The target is a bacterial thioesterase domain-containing protein.

Target sequence: MKSSSIKLRVRYPETDKMGVVHHTNYFVYFEMGRLEYLRSLGLPYPELEKENTQLAVLEAHCKYKAPARFDDVLVVETWLSGLSYAQMELSYKIWREEASDEDSRGTSPHTATQPRTLLAEGSTTLVCIDDNLKLKRIPDRIRNILPSEDTA

Starting minibinder: SRRRRLLLVTIRFTLDTPNGPRDYTVRAVLFRDPDDPEGRPAAIGVYLDDELIKVYNVSGLTDRQVLRLFSADGGFLIEILDDAFRVIRQ

The two are predicted to dock like this:
């Protein structure tokens, strides 16, 4: 699986007085996407912890392109964009689904593709460590997603 | 000997301003207790573009517990970002 997507609807606590999402909440959306991405690989985070494994965030980046607002429907797209012995990079796009002229009150007579606007791009660099804070090789379930010269 | 300061996380983002886009860097740095022979955690300093903007007391936590604040399920990364954005908006 090259990418995963989740949908969410922006709630009031995520916004300022004008209904605009606080910039910090884009990183919450990245986290939600990241956790579901790992789950889709059969690695829900609690199971990683039971296997003596932590994925700590070393770096995060966000480029904000357009605001999100209360009641927007967001799509958070997540994929693995980098891999080394003990580090992985996840990349993100956050889209807003837009209403179409044919879609009154959110109802569609067929499964038409919704137009959408790119709101943000980002990335996180994670390091894999054990409970003794020693570097640990990225689990094979993640490593096997990307073809690698490190197949031996 | 254990390092006195440890960079825990770096976060970069770009905001549009009237003078064009501006890049910001937020860092969290662990400071260890200089009076503790084991060098255990004492504080986390939050920096916005190399200026200290917030200090959190983490005395009593282990290195493992401090690192977990920044894991995928930790949530402290959001708190330090909020600290930075509050300063930027002033």
């Amino acid at each position: 699986m090259k990418s995963s997507s989740i949908k969410l609807r922006v709630r009031y606590p995520e916004t300022d007085k004008m209904g605009v999402v606080h910039h910090t909440n884009y990183f919450v959306y990245f986290e939600m996407g990241r956790l579901e991405y790992l789950r889709s690989l059969g690695l829900p985070y609690p199971e990683l912890e039971k296997e003596n494994t932590q994925l700590a965030v070393l770096e995060a980046h966000c480029k904000y392109k357009a605001p999100a607002r209360f009641d927007d429907v967001l799509v958070v797209e997540t994929w693995l964009s980098g891999l080394s012995y003990a580090q992985m990079e996840l990349s993100y796009k956050i889209w807003r689904e837009e209403a179409s002229d044919e879609d009154s009150r959110g109802t569609s007579p067929h499964t038409a593709t919704q137009p959408r606007t790119l709101l943000a791009e980002g990335s996180t660099t994670l390091v894999c460590i054990d409970d003794n804070l020693k570097l640990k090789r990225i689990p094979d379930r993640i490593r096997n997603i990307l073809p690698s010269e490190d197949t031996a | 000997s254990r390092r006195r300061r440890l960079l825990l996380v770096t976060i970069r983002f770009t905001l549009d301003t009237p003078n064009g886009p501006r890049d910001y860097t937020v860092r969290a740095v662990l400071f260890r207790d200089p009076d503790d022979p084991e060098g255990r955690p004492a504080a986390i300093g939050v920096y916005l573009d190399d200026e200290l903007i917030k200090v959190y007391n983490v005395s009593g936590l282990t290195d493992r517990q401090v690192l977990r604040l920044f894991s995928a399920d930790g949530g402290f990364l959001i708190e330090i970002l909020d600290d930075a954005f509050r300063v930027i908006r002033q």

All structures and binding effects described here were predicted by computation, and none was measured in a laboratory.

## Variant 1

The binder mutation Pro21→Glu was classed as neutral for predicted affinity. Pro21, in the second strand, had no steady contact, whereas glutamate formed a salt bridge with target Lys63. Exposed charge pairs compete with water, which may explain the lack of gain. The starting design remained the reference, the best design so far.

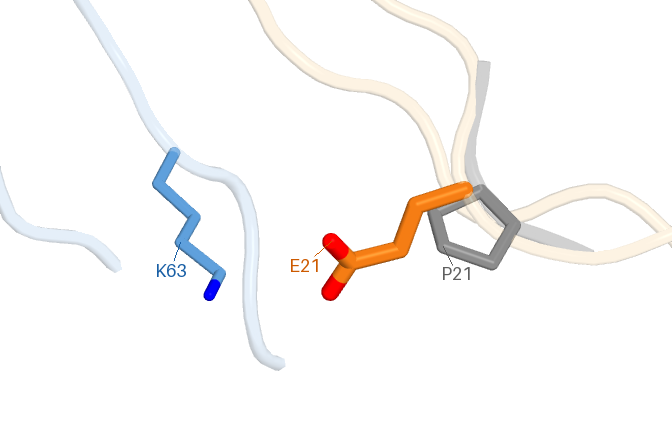
Pro21→Glu beside target Lys63, with the old side chain gray, the new one orange and target residues blue. In every panel, a dashed line is a polar contact in that particular model; only those that persist from model to model count as bonds in the text.

## Variant 2

Carrying Val9→Asp and Ile11→Trp, the binder was predicted to attach far less firmly. In the first strand, Val9 had rested against target Val57 and Leu58, and Ile11 against target Phe27 and Ala60. The variant could not be placed reliably. A buried charge, an oversized ring or both may have spoiled this hydrophobic fit.

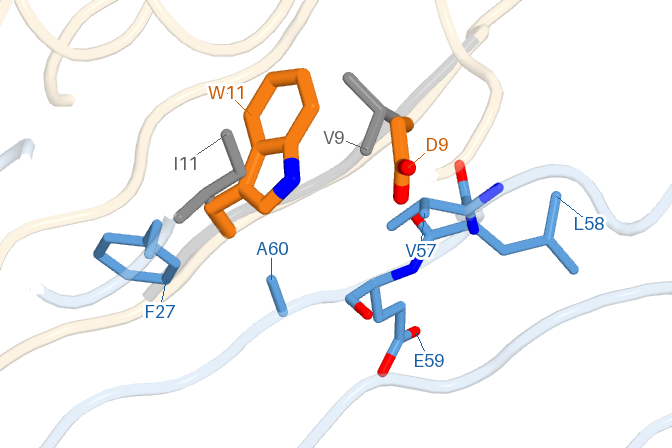
Val9→Asp and Ile11→Trp laid onto the earlier pose, near target Phe27 and Val57 through Ala60.

## Variant 3

Ala72→Gly with Gly75→Ala gave modelled binding about as strong as the reference's. Loop residue Ala72 had touched target Tyr45 and made a backbone hydrogen bond with target Leu55, while glycine only grazed target Glu31. Position 75 had no steady contact either way. Binder Ser71 gained contact with target Ala56, perhaps compensating. Neither mutation was kept.

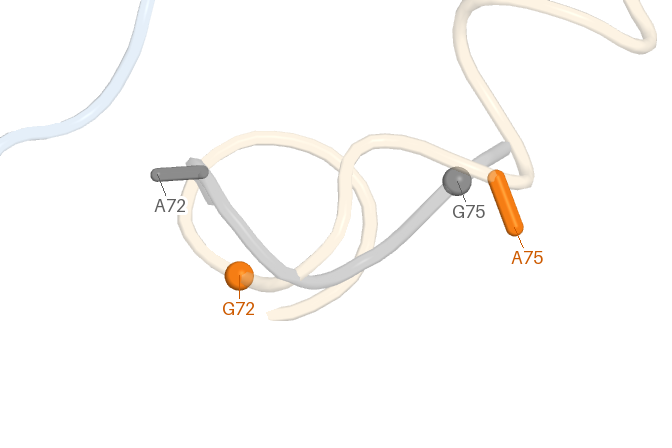
Ala72→Gly and Gly75→Ala, with the old binder laid onto the new pose and no target residue near enough to draw.

## Variant 4

With Leu15→Phe, Ile78→Val and Phe85→Val in place, the binder was expected to underperform the reference. Phe15 retained leucine's contacts with target His23 and Tyr64. In the second helix, Val78 lost target Phe27 and only brushed Thr24 and Val28, while Val85 traded target Thr24 and Tyr64 for His22, keeping His23. Thinner packing was a plausible cause, but no mutation could be singled out.

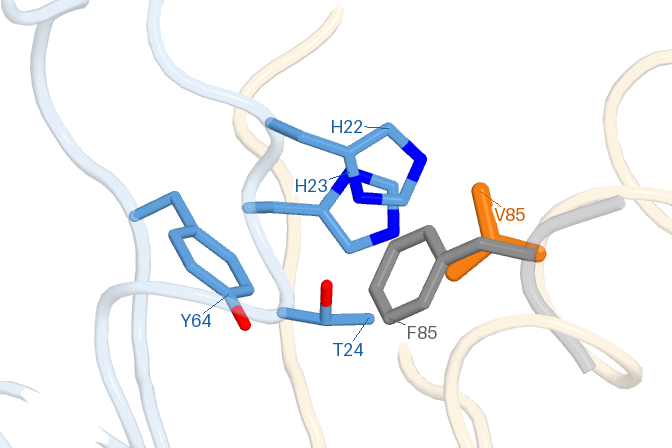
Phe85→Val among target His22, His23, Thr24 and Tyr64.

## Variant 5

With Asp16→Pro and Phe70→Arg, the modelled binder held the target more firmly. Asp16 had no steady partner, but proline lay against target Tyr64, and binder Thr14 gained a backbone hydrogen bond to that tyrosine and contact with target Lys63. Arg70, in the first helix, preserved the backbone bond to target Val57. The changed contacts suggested a better-seated end of the first strand, though neither mutation was tested alone. This variant became the reference.

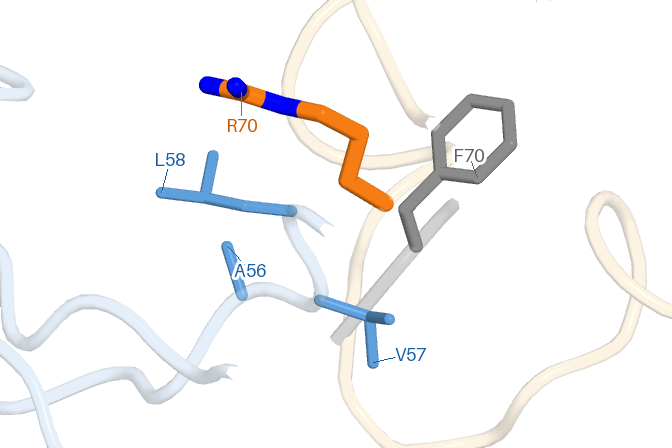
Phe70→Arg beside target Ala56, Val57 and Leu58.

## Variant 6

Incorporating Arg68→Glu and Leu77→Pro left predicted affinity essentially unchanged. Position 68 was peripheral, skimming target Gln54 before and after. Leu77 had met target Phe27 and Val57; proline met neither, and binder Ile78 also lost Phe27. The contacts did not explain why these losses were tolerated, and the reference stood.

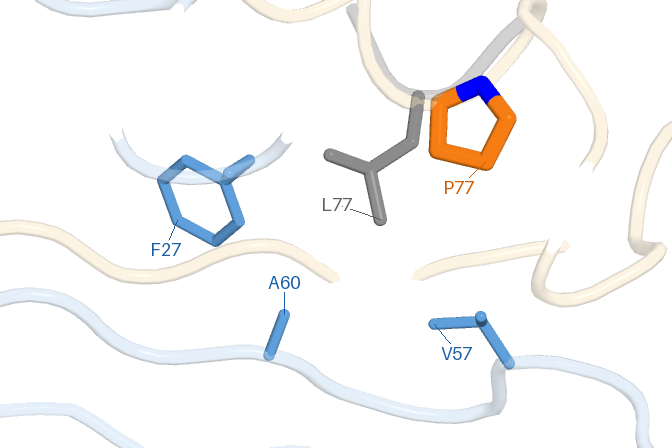
Leu77→Pro near target Phe27, Val57 and Ala60.

## Variant 7

The pair Glu51→Arg and Gly74→Ala was classed as enhancing predicted affinity. Position 51, in the fourth strand, had no steady contact in either form. Loop residue Gly74 had hardly reached target Glu31, whereas alanine sat against it and hydrogen-bonded to it through the backbone. This may have outweighed contacts lost by binder Ile78 and Leu81, although the charge reversal could also have contributed. Both mutations entered the reference.

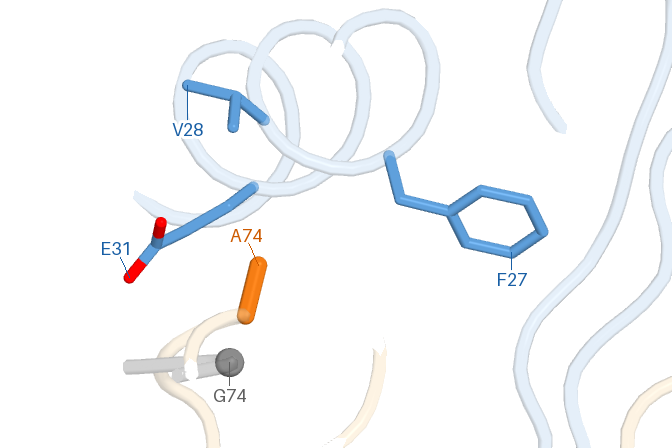
Gly74→Ala facing target Phe27, Val28 and Glu31.

## Variant 8

Carrying Arg70→Phe and Asp82→Arg, the binder was predicted to attach about as firmly as before. Phe70 kept the backbone bond to target Val57 but lost arginine's contact with Leu58. In the second helix, Arg82 reached target Thr24 better than aspartate had, and its neighbors gained contacts too. The changes may have offset each other, and neither was retained.

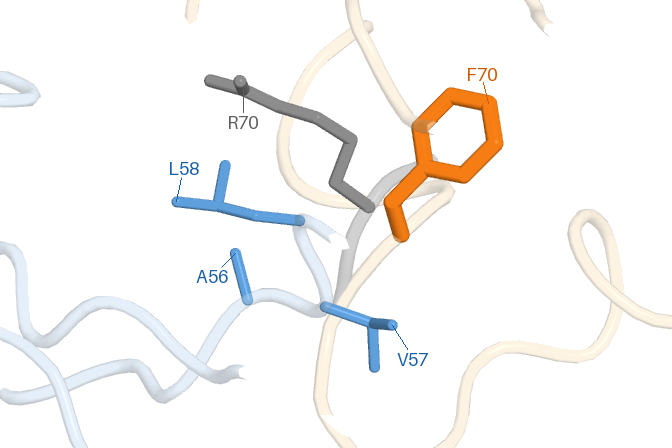
Arg70→Phe alongside target Ala56, Val57 and Leu58.

## Variant 9

Arg12→Leu with Phe85→Ser gave far weaker modelled binding than the reference. Leu12 preserved the backbone bonds to target Ala60 and Cys62 but could not form arginine's salt bridge with Glu59. Ser85 replaced ring contacts with target His23 and Tyr64 by a hydrogen bond to His23, probably a poor exchange for hydrophobic cover. Binder Ala72 also lost its bonds to target Arg34 and Leu55.

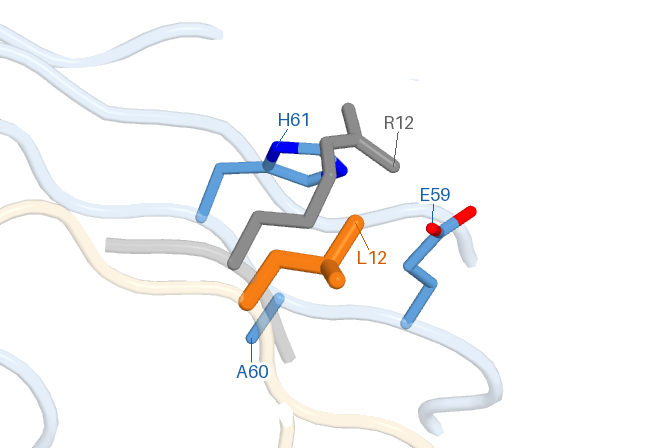
Arg12→Leu beside target Glu59, Ala60 and His61.

## Variant 10

With Arg70→Ala alone, the binder was expected to fall short of the reference. Arginine had touched target Leu58 and bonded to the backbone of Val57, which alanine scarcely reached. Binder Ala72 also lost its bond to target Leu55. The side chain at 70 therefore seemed to help position the neighboring backbone.

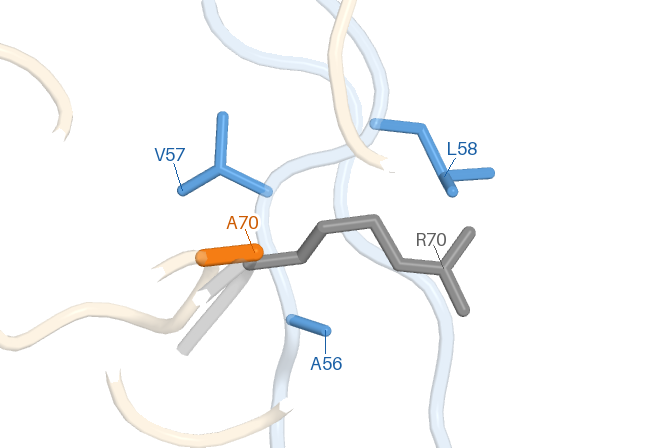
Arg70→Ala near target Ala56, Val57 and Leu58.

## Variant 11

With Ile78→Val, the modelled binder gripped the target more firmly. Isoleucine had contacted target Thr24 and Val28; valine kept Thr24, and binder Ala74 took up Val28. Removing one carbon may have let the helix settle better. A mutation from the weaker variant 4 thus helped when isolated in this later background, and it joined the reference.

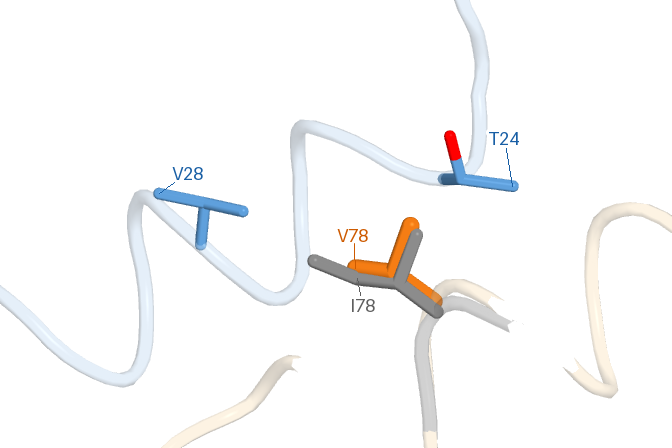
Ile78→Val facing target Thr24 and Val28.

## Variant 12

Incorporating Ser71→Ala reduced predicted affinity. Both loop residues lay only loosely against target Leu55, Ala56 and Val57, with alanine also grazing Gln54, and binder Arg64 even gained a salt bridge with target Asp131. The contacts offered no clear explanation, and serine stayed.

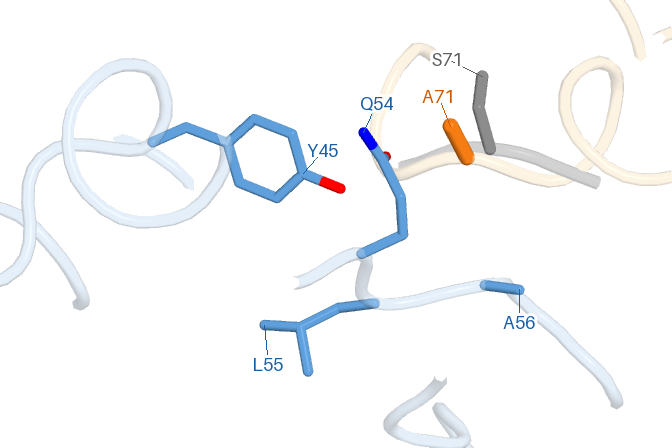
Ser71→Ala near target Tyr45, Gln54, Leu55 and Ala56.

## Variant 13

The combination of Arg12→Leu, Arg64→Trp and Phe85→Leu was classed as roughly neutral for predicted affinity and was not kept. Leu12 again gave up the salt bridge to target Glu59, while Trp64, like arginine, bonded to the backbone of target Asp131. Leu85 only brushed target His23 and Thr24, and binder Arg89 gained a hydrogen bond to His23. Tolerance of Leu12 here suggested that Ser85 had been the main problem in variant 9.

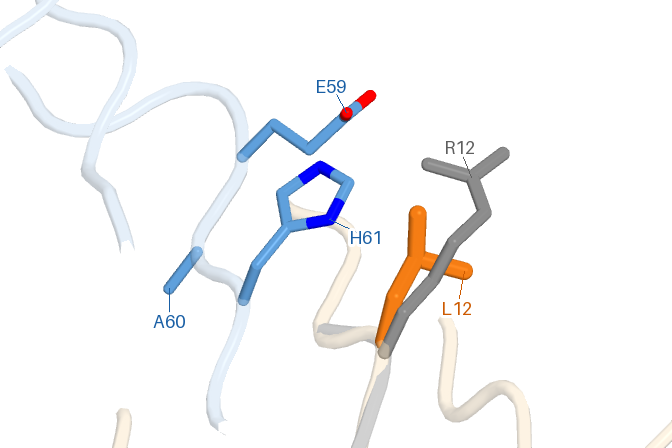
Arg12→Leu next to target Glu59, Ala60 and His61.

## Variant 14

Carrying Pro21→Glu, Leu67→Ala and Ala74→Met, the binder was predicted to attach more firmly. Glu21 again paired with target Lys63, and Ala67 preserved leucine's contact with target Leu133. Met74 gave up alanine's contact with target Val28 and its hydrogen bond to Glu31, but lay along Glu31 and reached Phe27. Since Glu21 had been neutral alone, methionine's hydrophobic reach was a plausible, unproven source of the gain. All three entered the reference.

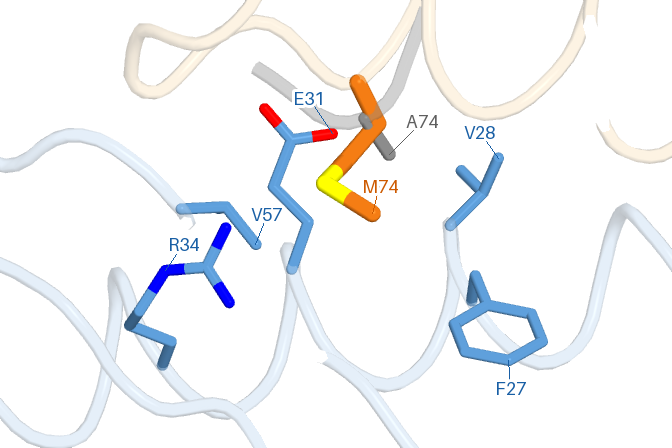
Ala74→Met among target Phe27, Val28, Glu31, Arg34 and Val57.

## Variant 15

Glu38→Arg, Arg70→Leu and Val78→Ser together gave much weaker modelled binding than the reference. Loop position 38 had no steady contact, and Ser78 touched target Thr24 and Val28 as lightly as valine had. Leu70 stayed against target Ala56 but lost the backbone bond to Val57, while binder Ala72 lost its bond to target Leu55. Loosening this stretch may have contributed.

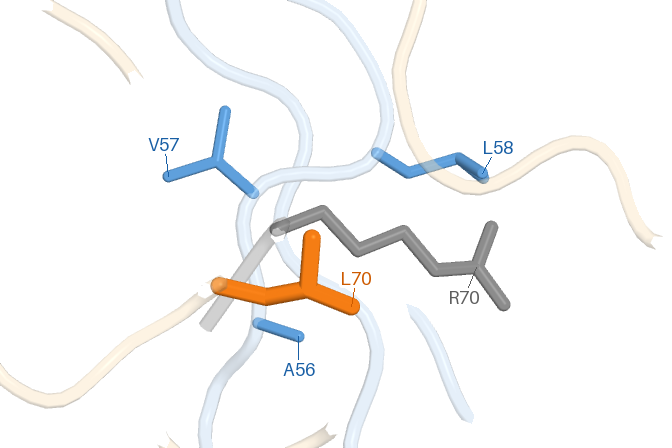
Arg70→Leu beside target Ala56, Val57 and Leu58.

## Variant 16

With Arg12→Lys, Thr14→Val and Leu81→Phe in place, the binder was expected to trail the reference. Lys12 and Val14 preserved the strand's backbone bonds, and lysine added a salt bridge with target Glu59. Phe81 extended leucine's contact with target Phe27 to His23, Thr24 and Tyr64. However, binder Ile11 lost target Ala60, and Ala72 lost target Leu55, so the larger ring may have displaced other parts of the interface.

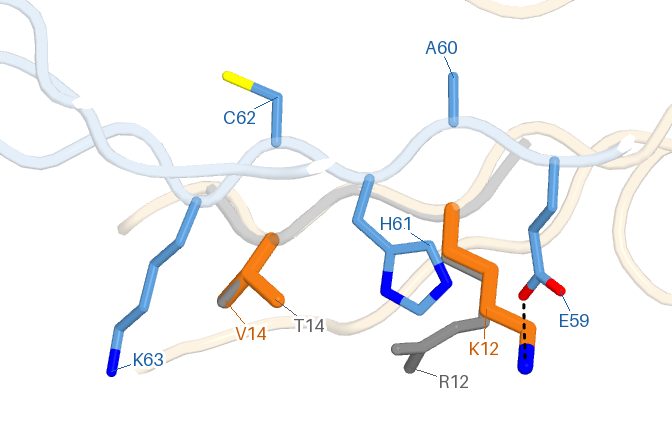
Arg12→Lys and Thr14→Val along target Glu59 through Lys63.

## Variant 17

With Arg70→Leu and Met74→Arg, the modelled binder held the target far less firmly. Leu70 kept the bond to target Val57 but lost Ala56, and binder Ala72 again lost target Leu55. Arg74 gained a salt bridge with target Glu31 while giving up Phe27. Either mutation could have been responsible, and the new charge pair did not rescue the variant.

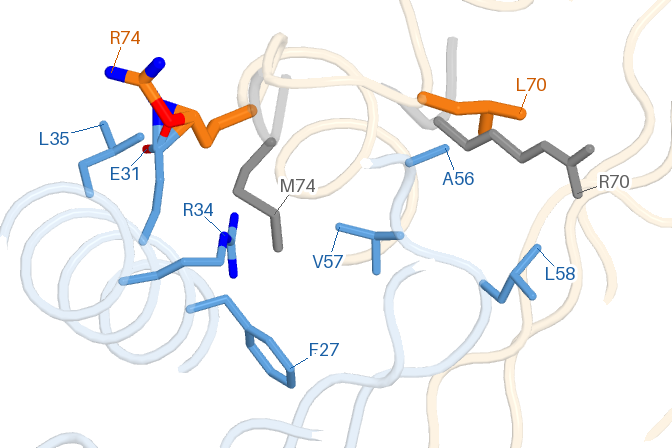
Arg70→Leu and Met74→Arg near target Phe27, Glu31, Arg34, Leu35 and Ala56 through Leu58.

## Variant 18

Incorporating Ile11→Trp and Thr14→Leu sharply reduced predicted affinity. Ile11 had fitted against target Phe27 and Ala60, and Thr14 had bonded to the backbone of target Cys62 and Tyr64. No dependable binding arrangement emerged. Variant 2 had shared both Trp11 and this result, suggesting too little room for tryptophan, though it was never tested alone.

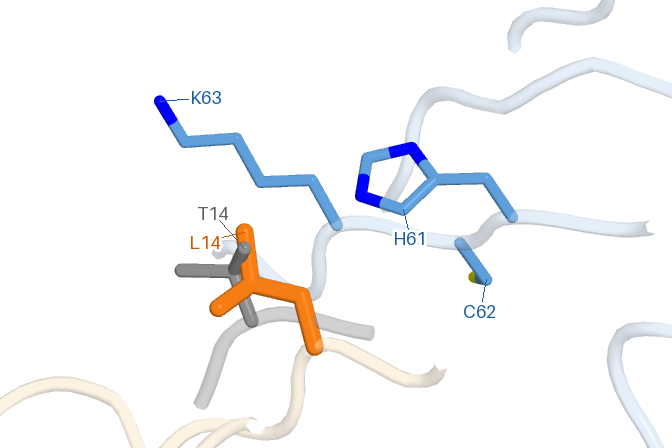
Thr14→Leu beside target His61, Cys62 and Lys63.

## The resulting design

Variant 14 was the best overall, with a confidently modelled interface and far stronger predicted binding than the start. It carried Asp16→Pro, Pro21→Glu, Glu51→Arg, Leu67→Ala, Phe70→Arg, Gly74→Met and Ile78→Val.

Final sequence: SRRRRLLLVTIRFTLPTPNGERDYTVRAVLFRDPDDPEGRPAAIGVYLDDRLIKVYNVSGLTDRQVARLRSADMGFLVEILDDAFRVIRQ

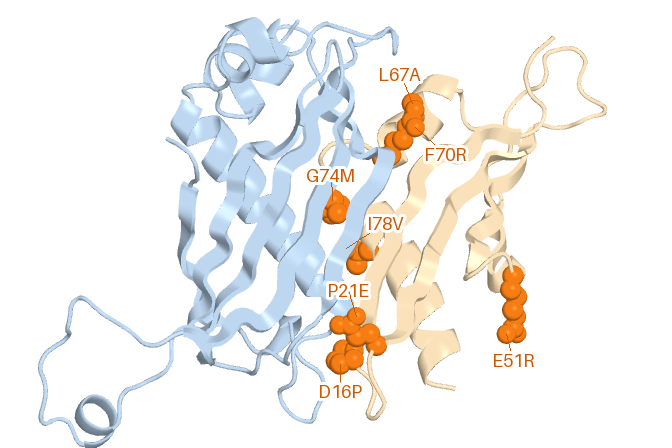
The final complex, with the target pale blue, the binder pale orange and side chains changed from the start as orange spheres.

## What the target wanted

The predictions favored a binder strand paired through its backbone with target Leu58, Ala60, Cys62 and Tyr64, using binder positions 10, 12 and 14. Moderately sized hydrophobic side chains suited positions 9 and 11, and Phe13, Leu15 and Pro16 covered target Tyr64.

They also favored backbone bonds from binder positions 70 and 72 to target Val57 and Leu55, although variant 3 tolerated losing the latter. Arginine or phenylalanine served at 70, and serine was preferred to alanine at 71. Facing the target's helix, the preferred set was methionine at 74, valine at 78, leucine at 81 and a large hydrophobic residue at 85.

The predictions argued against alanine at 70 and, less conclusively because other mutations came with them, against aspartate at 9, tryptophan at 11, leucine at 70, arginine at 74 and small side chains at 85. Added salt bridges were no reliable route to stronger predicted binding; backbone pairing and well-sized hydrophobic side chains appeared to matter more.